Client: A phenylalanine on a strand of my target, a bacterial thioredoxin-dependent peroxiredoxin, sits between acidic residues at the site this antibody Fv covers.

The target sequence is: MLKPGDPAPDFELPNADFEVTRLADFTGEKNLVLYFYPKDDTPGCTIEALEFSDLLDEFEKLDTDIVGVSRDNCLSHGNFRDKHGLTIRLVSDIDGTLCEDYFVWREKEAHGEKRMGILRSTFIIDKAGKIAHAIYDVKPK

The starting Fv is: VH: EVQLVESGGGLVQPGGSLRLSCAASGFTEKSGAMHWVRQAPGKGLEWVGAILISVDESNYADSVKGRFTISADTSKNTAYLQMNSLRAEDTAVYYCARRDWYPRGEEEYYWGQGTLVTVSS VL: DIQMTQSPSSLSASVGDRVTITCRASQVIYKKLAWYQQKPGKAPKLLIYAASRLQSGVPSRFSGSGSGTDFTLTISSLQPEDFATYYCQQLRFGRGTFGQGTKVEIK

In silico complex, binder last:
Amino acid sequence: MLKPGDPAPDFELPNADFEVTRLADFTGEKNLVLYFYPKDDTPGCTIEALEFSDLLDEFEKLDTDIVGVSRDNCLSHGNFRDKHGLTIRLVSDIDGTLCEDYFVWREKEAHGEKRMGILRSTFIIDKAGKIAHAIYDVKPK
Amino acid sequence: EVQLVESGGGLVQPGGSLRLSCAASGFTEKSGAMHWVRQAPGKGLEWVGAILISVDESNYADSVKGRFTISADTSKNTAYLQMNSLRAEDTAVYYCARRDWYPRGEEEYYWGQGTLVTVSS
Amino acid sequence: DIQMTQSPSSLSASVGDRVTITCRASQVIYKKLAWYQQKPGKAPKLLIYAASRLQSGVPSRFSGSGSGTDFTLTISSLQPEDFATYYCQQLRFGRGTFGQGTKVEIK
Repeated sequence: MLKPGDPAPDFELPNADFEVTRLADFTGEKNLVLYFYPKDDTPGCTIEALEFSDLLDEFEKLDTDIVGVSRDNCLSHGNFRDKHGLTIRLVSDIDGTLCEDYFVWREKEAHGEKRMGILRSTFIIDKAGKIAHAIYDVKPK
Repeated sequence: EVQLVESGGGLVQPGGSLRLSCAASGFTEKSGAMHWVRQAPGKGLEWVGAILISVDESNYADSVKGRFTISADTSKNTAYLQMNSLRAEDTAVYYCARRDWYPRGEEEYYWGQGTLVTVSS
Repeated sequence: DIQMTQSPSSLSASVGDRVTITCRASQVIYKKLAWYQQKPGKAPKLLIYAASRLQSGVPSRFSGSGSGTDFTLTISSLQPEDFATYYCQQLRFGRGTFGQGTKVEIK
């Protein structure tokens, strides 16, 4: 489990525009809200993404950017973003390494079946690349 | 020295197939996007498709979707364009182009010199 | 599919003129736009990326502006080597759609 003060695990992941996003894009420049969600275009994930998108201007005033992470591929992220008019960046953790490094890849139970999935979580990473806040098991609101 | 070299162009009959190669050398980044762009004689640039090298995800222009396939072999630093069911309108110089991303929003773009594909009876 | 409309399709200009070329996207692409110069028989050469960032080694007389759907390439004082065809390319949506090109010719 990540705690405040821990170095943020590094990443280099593709995004919805077929570009590459790195933690280093933010270190020294901006704080980063890095949030993990289970799957594109589901009700809870859509609500969360819209709420972050609606608040993006307020985060920018605080030198803070927002990146959403799921294991969906880049084309799925593009469709999700464009269907809902999302303004935040979405990155694809296809092999699941980032989810594991942040301890958000967990056993979940749905409809009587157990399977691995992303535990909805939100992290605040400061300009020095350290975890400032780690919020596991976030409820969409 | 960073270099992209296309090969595999030539003359092919309509309905035929051809595979183009784009050999990359001098690149230190393992993440990046390889694009294929074509230009018919006397015409403008037309995007054909792209592949994200590290995750083997690709996208295509509607004009070639279902006929063309982009792949990459990272062990050989080479991207491929497999062209099937070729038509006369596919006649063009084919370029490969690579986009790399660096911290702080910096980007580098690289282009090969092109290889000619002629689709004719 | 996103459409890129480039204007004008051609223009004639003299050395020293200020040249403006526009590009309009059919959907919002934010700053995901590049400008290229192409001379006959050569591969395109990148001038501007991210709408306004000048590529290394490109003369400062080239500049790009715009965000959203409307973009402009400006050559502040046209030089003899600038007679070429210019293309915009959008880079959002996991695609790389080009405009149809603008040919800049000597008057």

How should I read the comparisons?

Consultant: The interfaces are computer models, and their effects on binding are likewise computed, with nothing measured. That phenylalanine is target F18, numbering sequentially along each chain, antibody included. Binder residues carry VH or VL; all others are the target's. Each variant is compared with the baseline, the best design so far.

Client: What does VH A33I/VL G94D do? VH A33 grazes F18, and VL G94 lies lightly against A16, D17 and F18.

Consultant: Predicted binding is much weaker, and no reliable pose emerges. Both substitutions add bulk near F18, and the aspartate may also repel D17, but their effects cannot be separated.

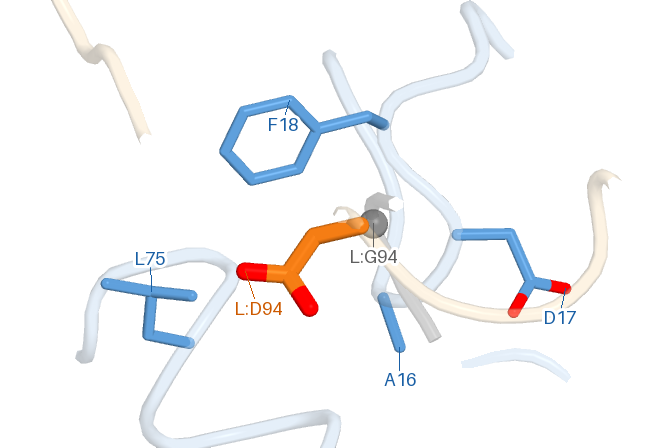
VL G94D is shown near target A16, D17 and F18, with the old side chain gray, the new one orange and target residues blue. Dashes in these pictures mark polar contacts in a single prediction; the text goes by what most predictions agree on, which may be fewer bonds.

Client: In CDR-L3, VL F93 rests against D82, and its backbone hydrogen-bonds to D17. What about VL F93N?

Consultant: This gives stronger predicted binding and becomes the baseline. The asparagine keeps the backbone bond and adds hydrogen bonds to R81 and D82, though VH S31 loses touch with V20 and VL R92 with D17. An amide can both donate and accept hydrogen bonds, which probably suits this charged helix better than a phenyl ring does.

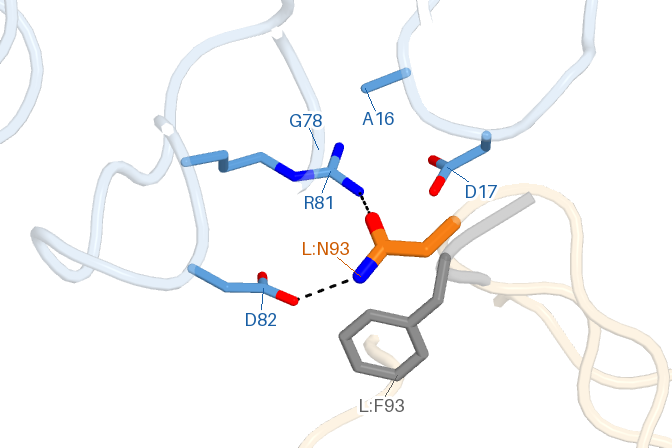
VL F93N is shown with target D17, R81 and D82.

Client: Consider VH R104L/VL L91I. VH R104, in CDR-H3, forms a salt bridge with E29 and hydrogen-bonds to the T27 backbone, while its own backbone bonds to D25. VL L91 just brushes D17.

Consultant: The pair weakens predicted binding. VH L104 only leans on E29, VL I91 skims D17 and E19, and VL K32 stops packing against E19. Losing the arginine's polar contacts is a plausible cause, though the VL change may contribute.

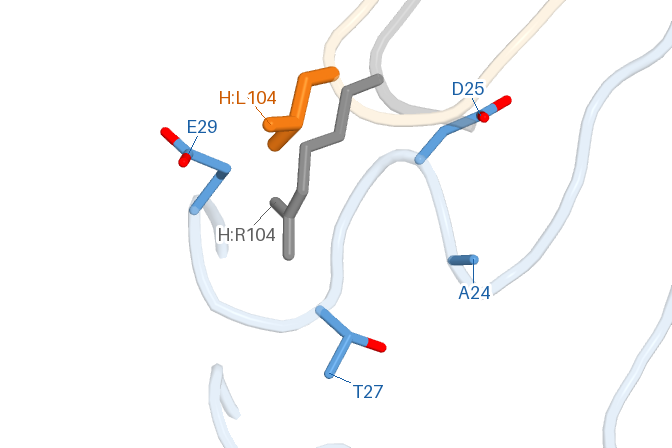
VH R104L is shown with target D25, T27 and E29.

Client: VH E57, in CDR-H2, lies against F18, N73, C74 and L75, hydrogen-bonding to the backbone of the last two. How does VH E57F compare?

Consultant: Predicted binding is weaker. The ring touches the same residues, but the hydrogen bonds disappear. C74 and L75 begin a helix, where free backbone NH groups welcome a carboxylate, so packing alone probably cannot replace the glutamate.

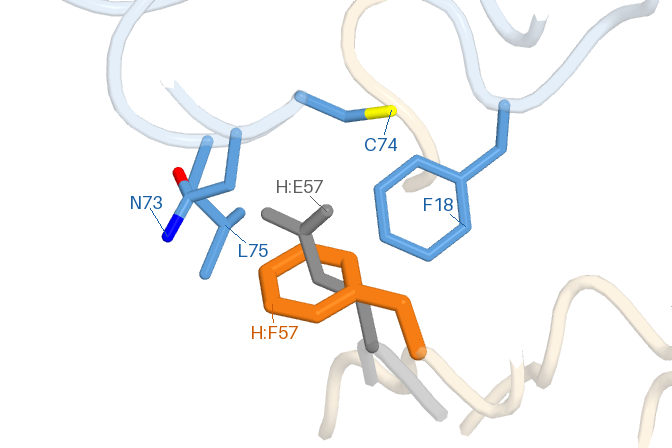
VH E57F is shown with target F18, N73, C74 and L75.

Client: And VH E57H/R104Q, which changes both that glutamate at C74 and L75 and the arginine paired with E29?

Consultant: Here predicted binding is far weaker. VH H57 touches F18 and C74 without the backbone bonds, and VH Q104 makes no lasting contact. Other contacts shift too: VH A50 meets F18, while VH N59 leaves L75. Removing polar anchors at separate ends of the site may let the Fv slip.

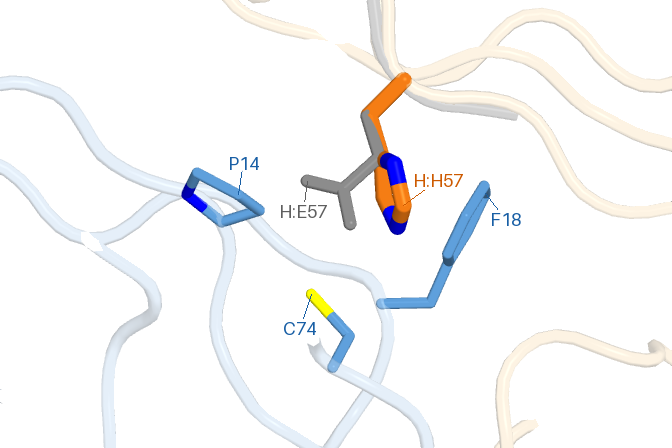
VH E57H is shown with target P14, F18 and C74, with the old binder laid onto the new pose.

Client: VH S31, in CDR-H1, hydrogen-bonds to E12. What happens with VH S31I?

Consultant: Predicted binding is essentially unchanged, so the baseline stays. Isoleucine gives up the hydrogen bond and settles against E12 and V20, perhaps an even trade.

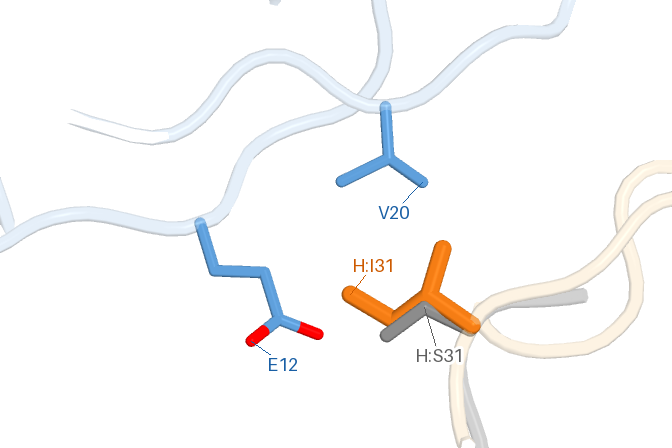
VH S31I is shown with target E12 and V20.

Client: What about VH I51L/VL G94K? VH I51 has only a glancing contact with F18, and VL G94 sits by A16, D17 and F18.

Consultant: The result is much weaker predicted binding, again without a dependable pose. Both variants replacing VL G94 fare this way despite opposite charges, suggesting a need for glycine's small size or backbone freedom. Each carries a VH substitution too, so that remains an inference.

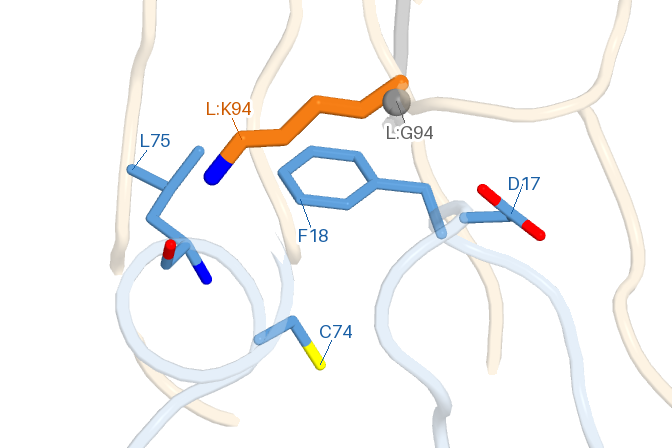
VL G94K is shown with target D17, F18, C74 and L75, with the variant laid onto the baseline's pose.

Client: VH N59 nestles against F18 and L75. How does VH N59Y fare?

Consultant: Predicted binding becomes much weaker. Tyrosine still reaches both residues, but VH E57 loses its packing on L75, and VH E29 loses its salt bridge to R22. The larger ring may crowd its neighbour and tilt the binder, even though it faces hydrophobic side chains.

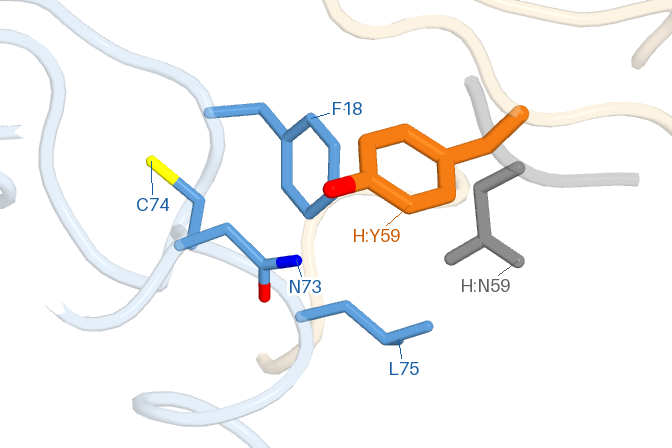
VH N59Y is shown with target F18, C74 and L75.

Client: And VL N93I, replacing the asparagine that bonds to R81, D82 and, through its backbone, D17?

Consultant: It makes predicted binding weaker. Only the backbone bond to D17 survives. Both phenylalanine and isoleucine trail asparagine here, supporting the idea that the side-chain hydrogen bonds matter.

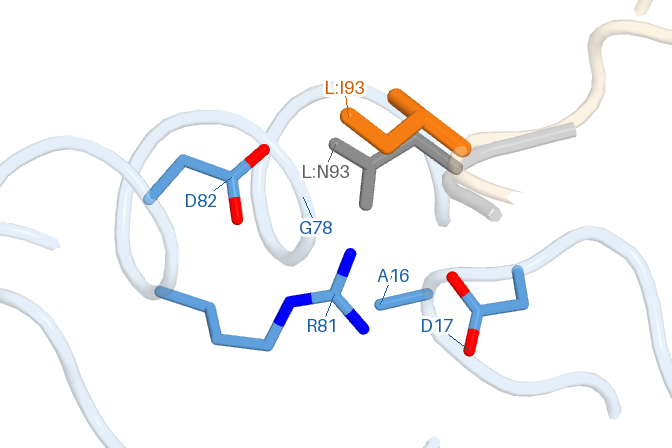
VL N93I is shown with target D17, R81 and D82.

Client: Take VH R104K/VL I29V. The arginine engages D25, T27 and E29, while VL I29 has no regular target contact.

Consultant: Predicted binding stays about level, and neither substitution is kept. Lysine hydrogen-bonds to the backbone of A24 and T27 and lies against E29 without the salt bridge. VL V29 stays off the target. A positive group that donates hydrogen bonds seems enough at VH 104.

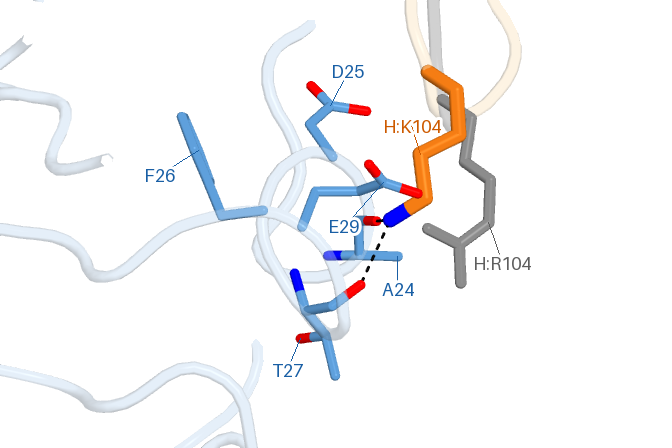
VH R104K is shown with target A24, T27 and E29.

Client: What does VH E57N/P103K do? The glutamate holds the C74 and L75 backbone, and the proline rests on A24.

Consultant: Weaker binding is predicted. VH N57 keeps F18 and the bond to C74 but loses L75, while VH K103 hardly reaches R22 and D25. The shorter, neutral amide may cap the helix less well, and losing proline may loosen CDR-H3; either could be responsible.

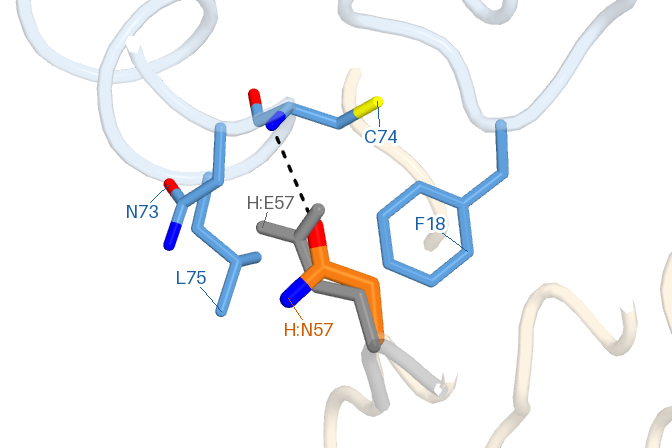
VH E57N is shown with target F18, C74 and L75.

Client: How about VH W101F/R104K? The tryptophan covers F18, E19 and V20, with a backbone bond to R22, and the arginine contacts D25, T27 and E29.

Consultant: Predicted binding is stronger, and both substitutions enter the baseline. VH F101 releases F18 but keeps E19, V20 and the R22 bond. VH K104 bonds to the A24 and T27 backbone, retains the backbone bond to D25, and packs against D25 and E29. The smaller ring may let the loop seat better. The lysine's earlier neutral showing hints at a role for phenylalanine, but neither substitution appears alone.

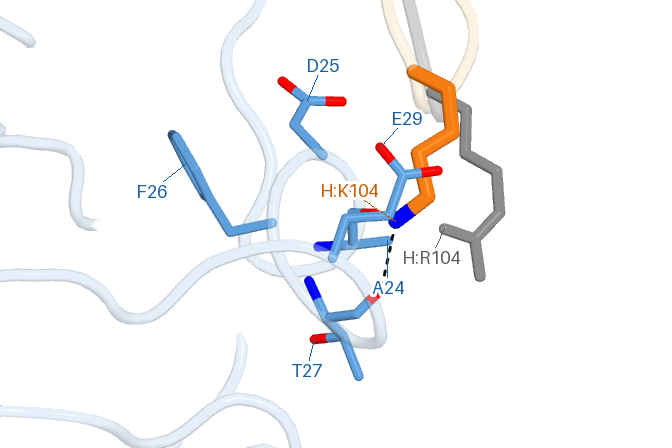
VH R104K is shown with target A24, D25, T27 and E29.

Client: What if VH S31N replaces the serine bonded to E12?

Consultant: There is no real change in predicted binding, and serine stays. Asparagine makes the same bond to E12. Since isoleucine is also tolerated, this position appears permissive.

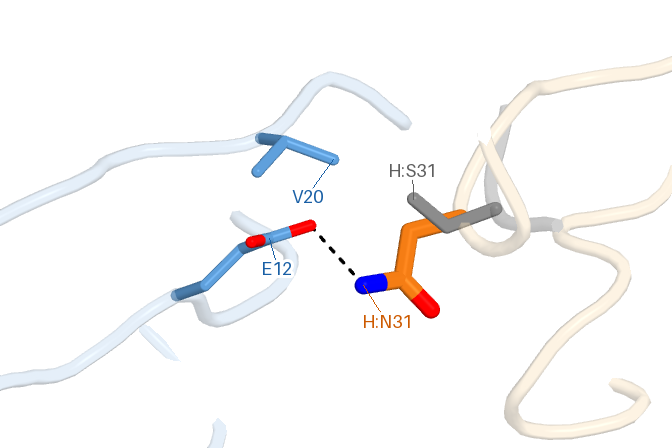
VH S31N is shown with target E12 and V20.

Client: And VH E57R/VL R92Y? The glutamate sits against F18 and the C74 and L75 backbone. VL R92 forms a salt bridge with D82 but lies near the like-charged R81.

Consultant: Predicted binding is far weaker. VH R57 only grazes F18 and N73, and VH N59 loses L75. VL Y92 packs on R81 and hydrogen-bonds to R81 and D82. A positive charge probably suits the start of the helix poorly, consistent with the other VH E57 variants, though the lost VL salt bridge could also matter.

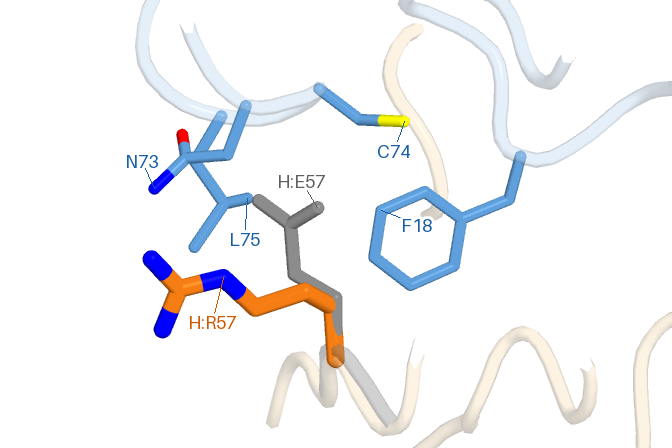
VH E57R is shown with target F18, N73, C74 and L75.

Client: VH Y102 makes only faint contact with R22 and D25. What does VH Y102G do?

Consultant: Predicted binding is about the same, so the baseline stands. The glycine backbone bonds to R22 and VH F101 gains F18, while VH P103 lets go of R22 and A24. These changes may cancel out.

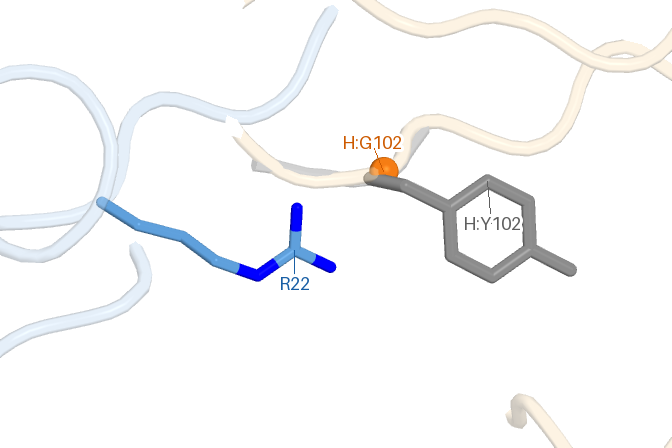
VH Y102G is shown with target R22.

Client: Which design comes out best overall?

Consultant: The one carrying VH W101F/R104K and VL F93N. Its modelled interface is confident, and predicted binding is much stronger than at the start.

Its sequence is: VH: EVQLVESGGGLVQPGGSLRLSCAASGFTEKSGAMHWVRQAPGKGLEWVGAILISVDESNYADSVKGRFTISADTSKNTAYLQMNSLRAEDTAVYYCARRDFYPKGEEEYYWGQGTLVTVSS VL: DIQMTQSPSSLSASVGDRVTITCRASQVIYKKLAWYQQKPGKAPKLLIYAASRLQSGVPSRFSGSGSGTDFTLTISSLQPEDFATYYCQQLRNGRGTFGQGTKVEIK

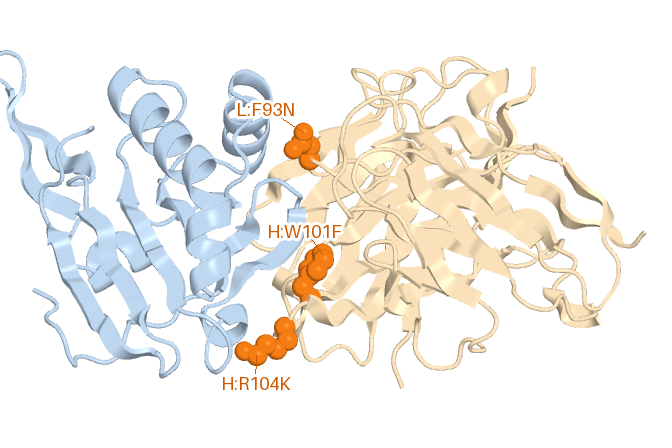
The whole final complex is shown with the target pale blue, the binder pale orange and side chains that differ from the start as orange spheres.

Client: So what does this target want from a binder?

Consultant: The predictions favor polar anchors around a snugly packed F18. They favor glutamate at VH 57 for the C74 and L75 backbone, and asparagine at VL 93 for R81 and D82. In CDR-H3, they favor phenylalanine at VH 101 over E19 and V20, together with lysine at VH 104 reaching the A24 and T27 backbone. VH R99 and VL K32 supply salt bridges to E19, the latter also to D17, although no variant tests them. VH 31 and VH 102 appear tolerant.

The predictions argue against a bulky ring at VH 59, hydrophobic side chains at VL 93 and the tested replacements for VH E57. Less certainly, because those substitutions come in pairs, they also argue against removing the positive charge at VH 104 or replacing VL G94.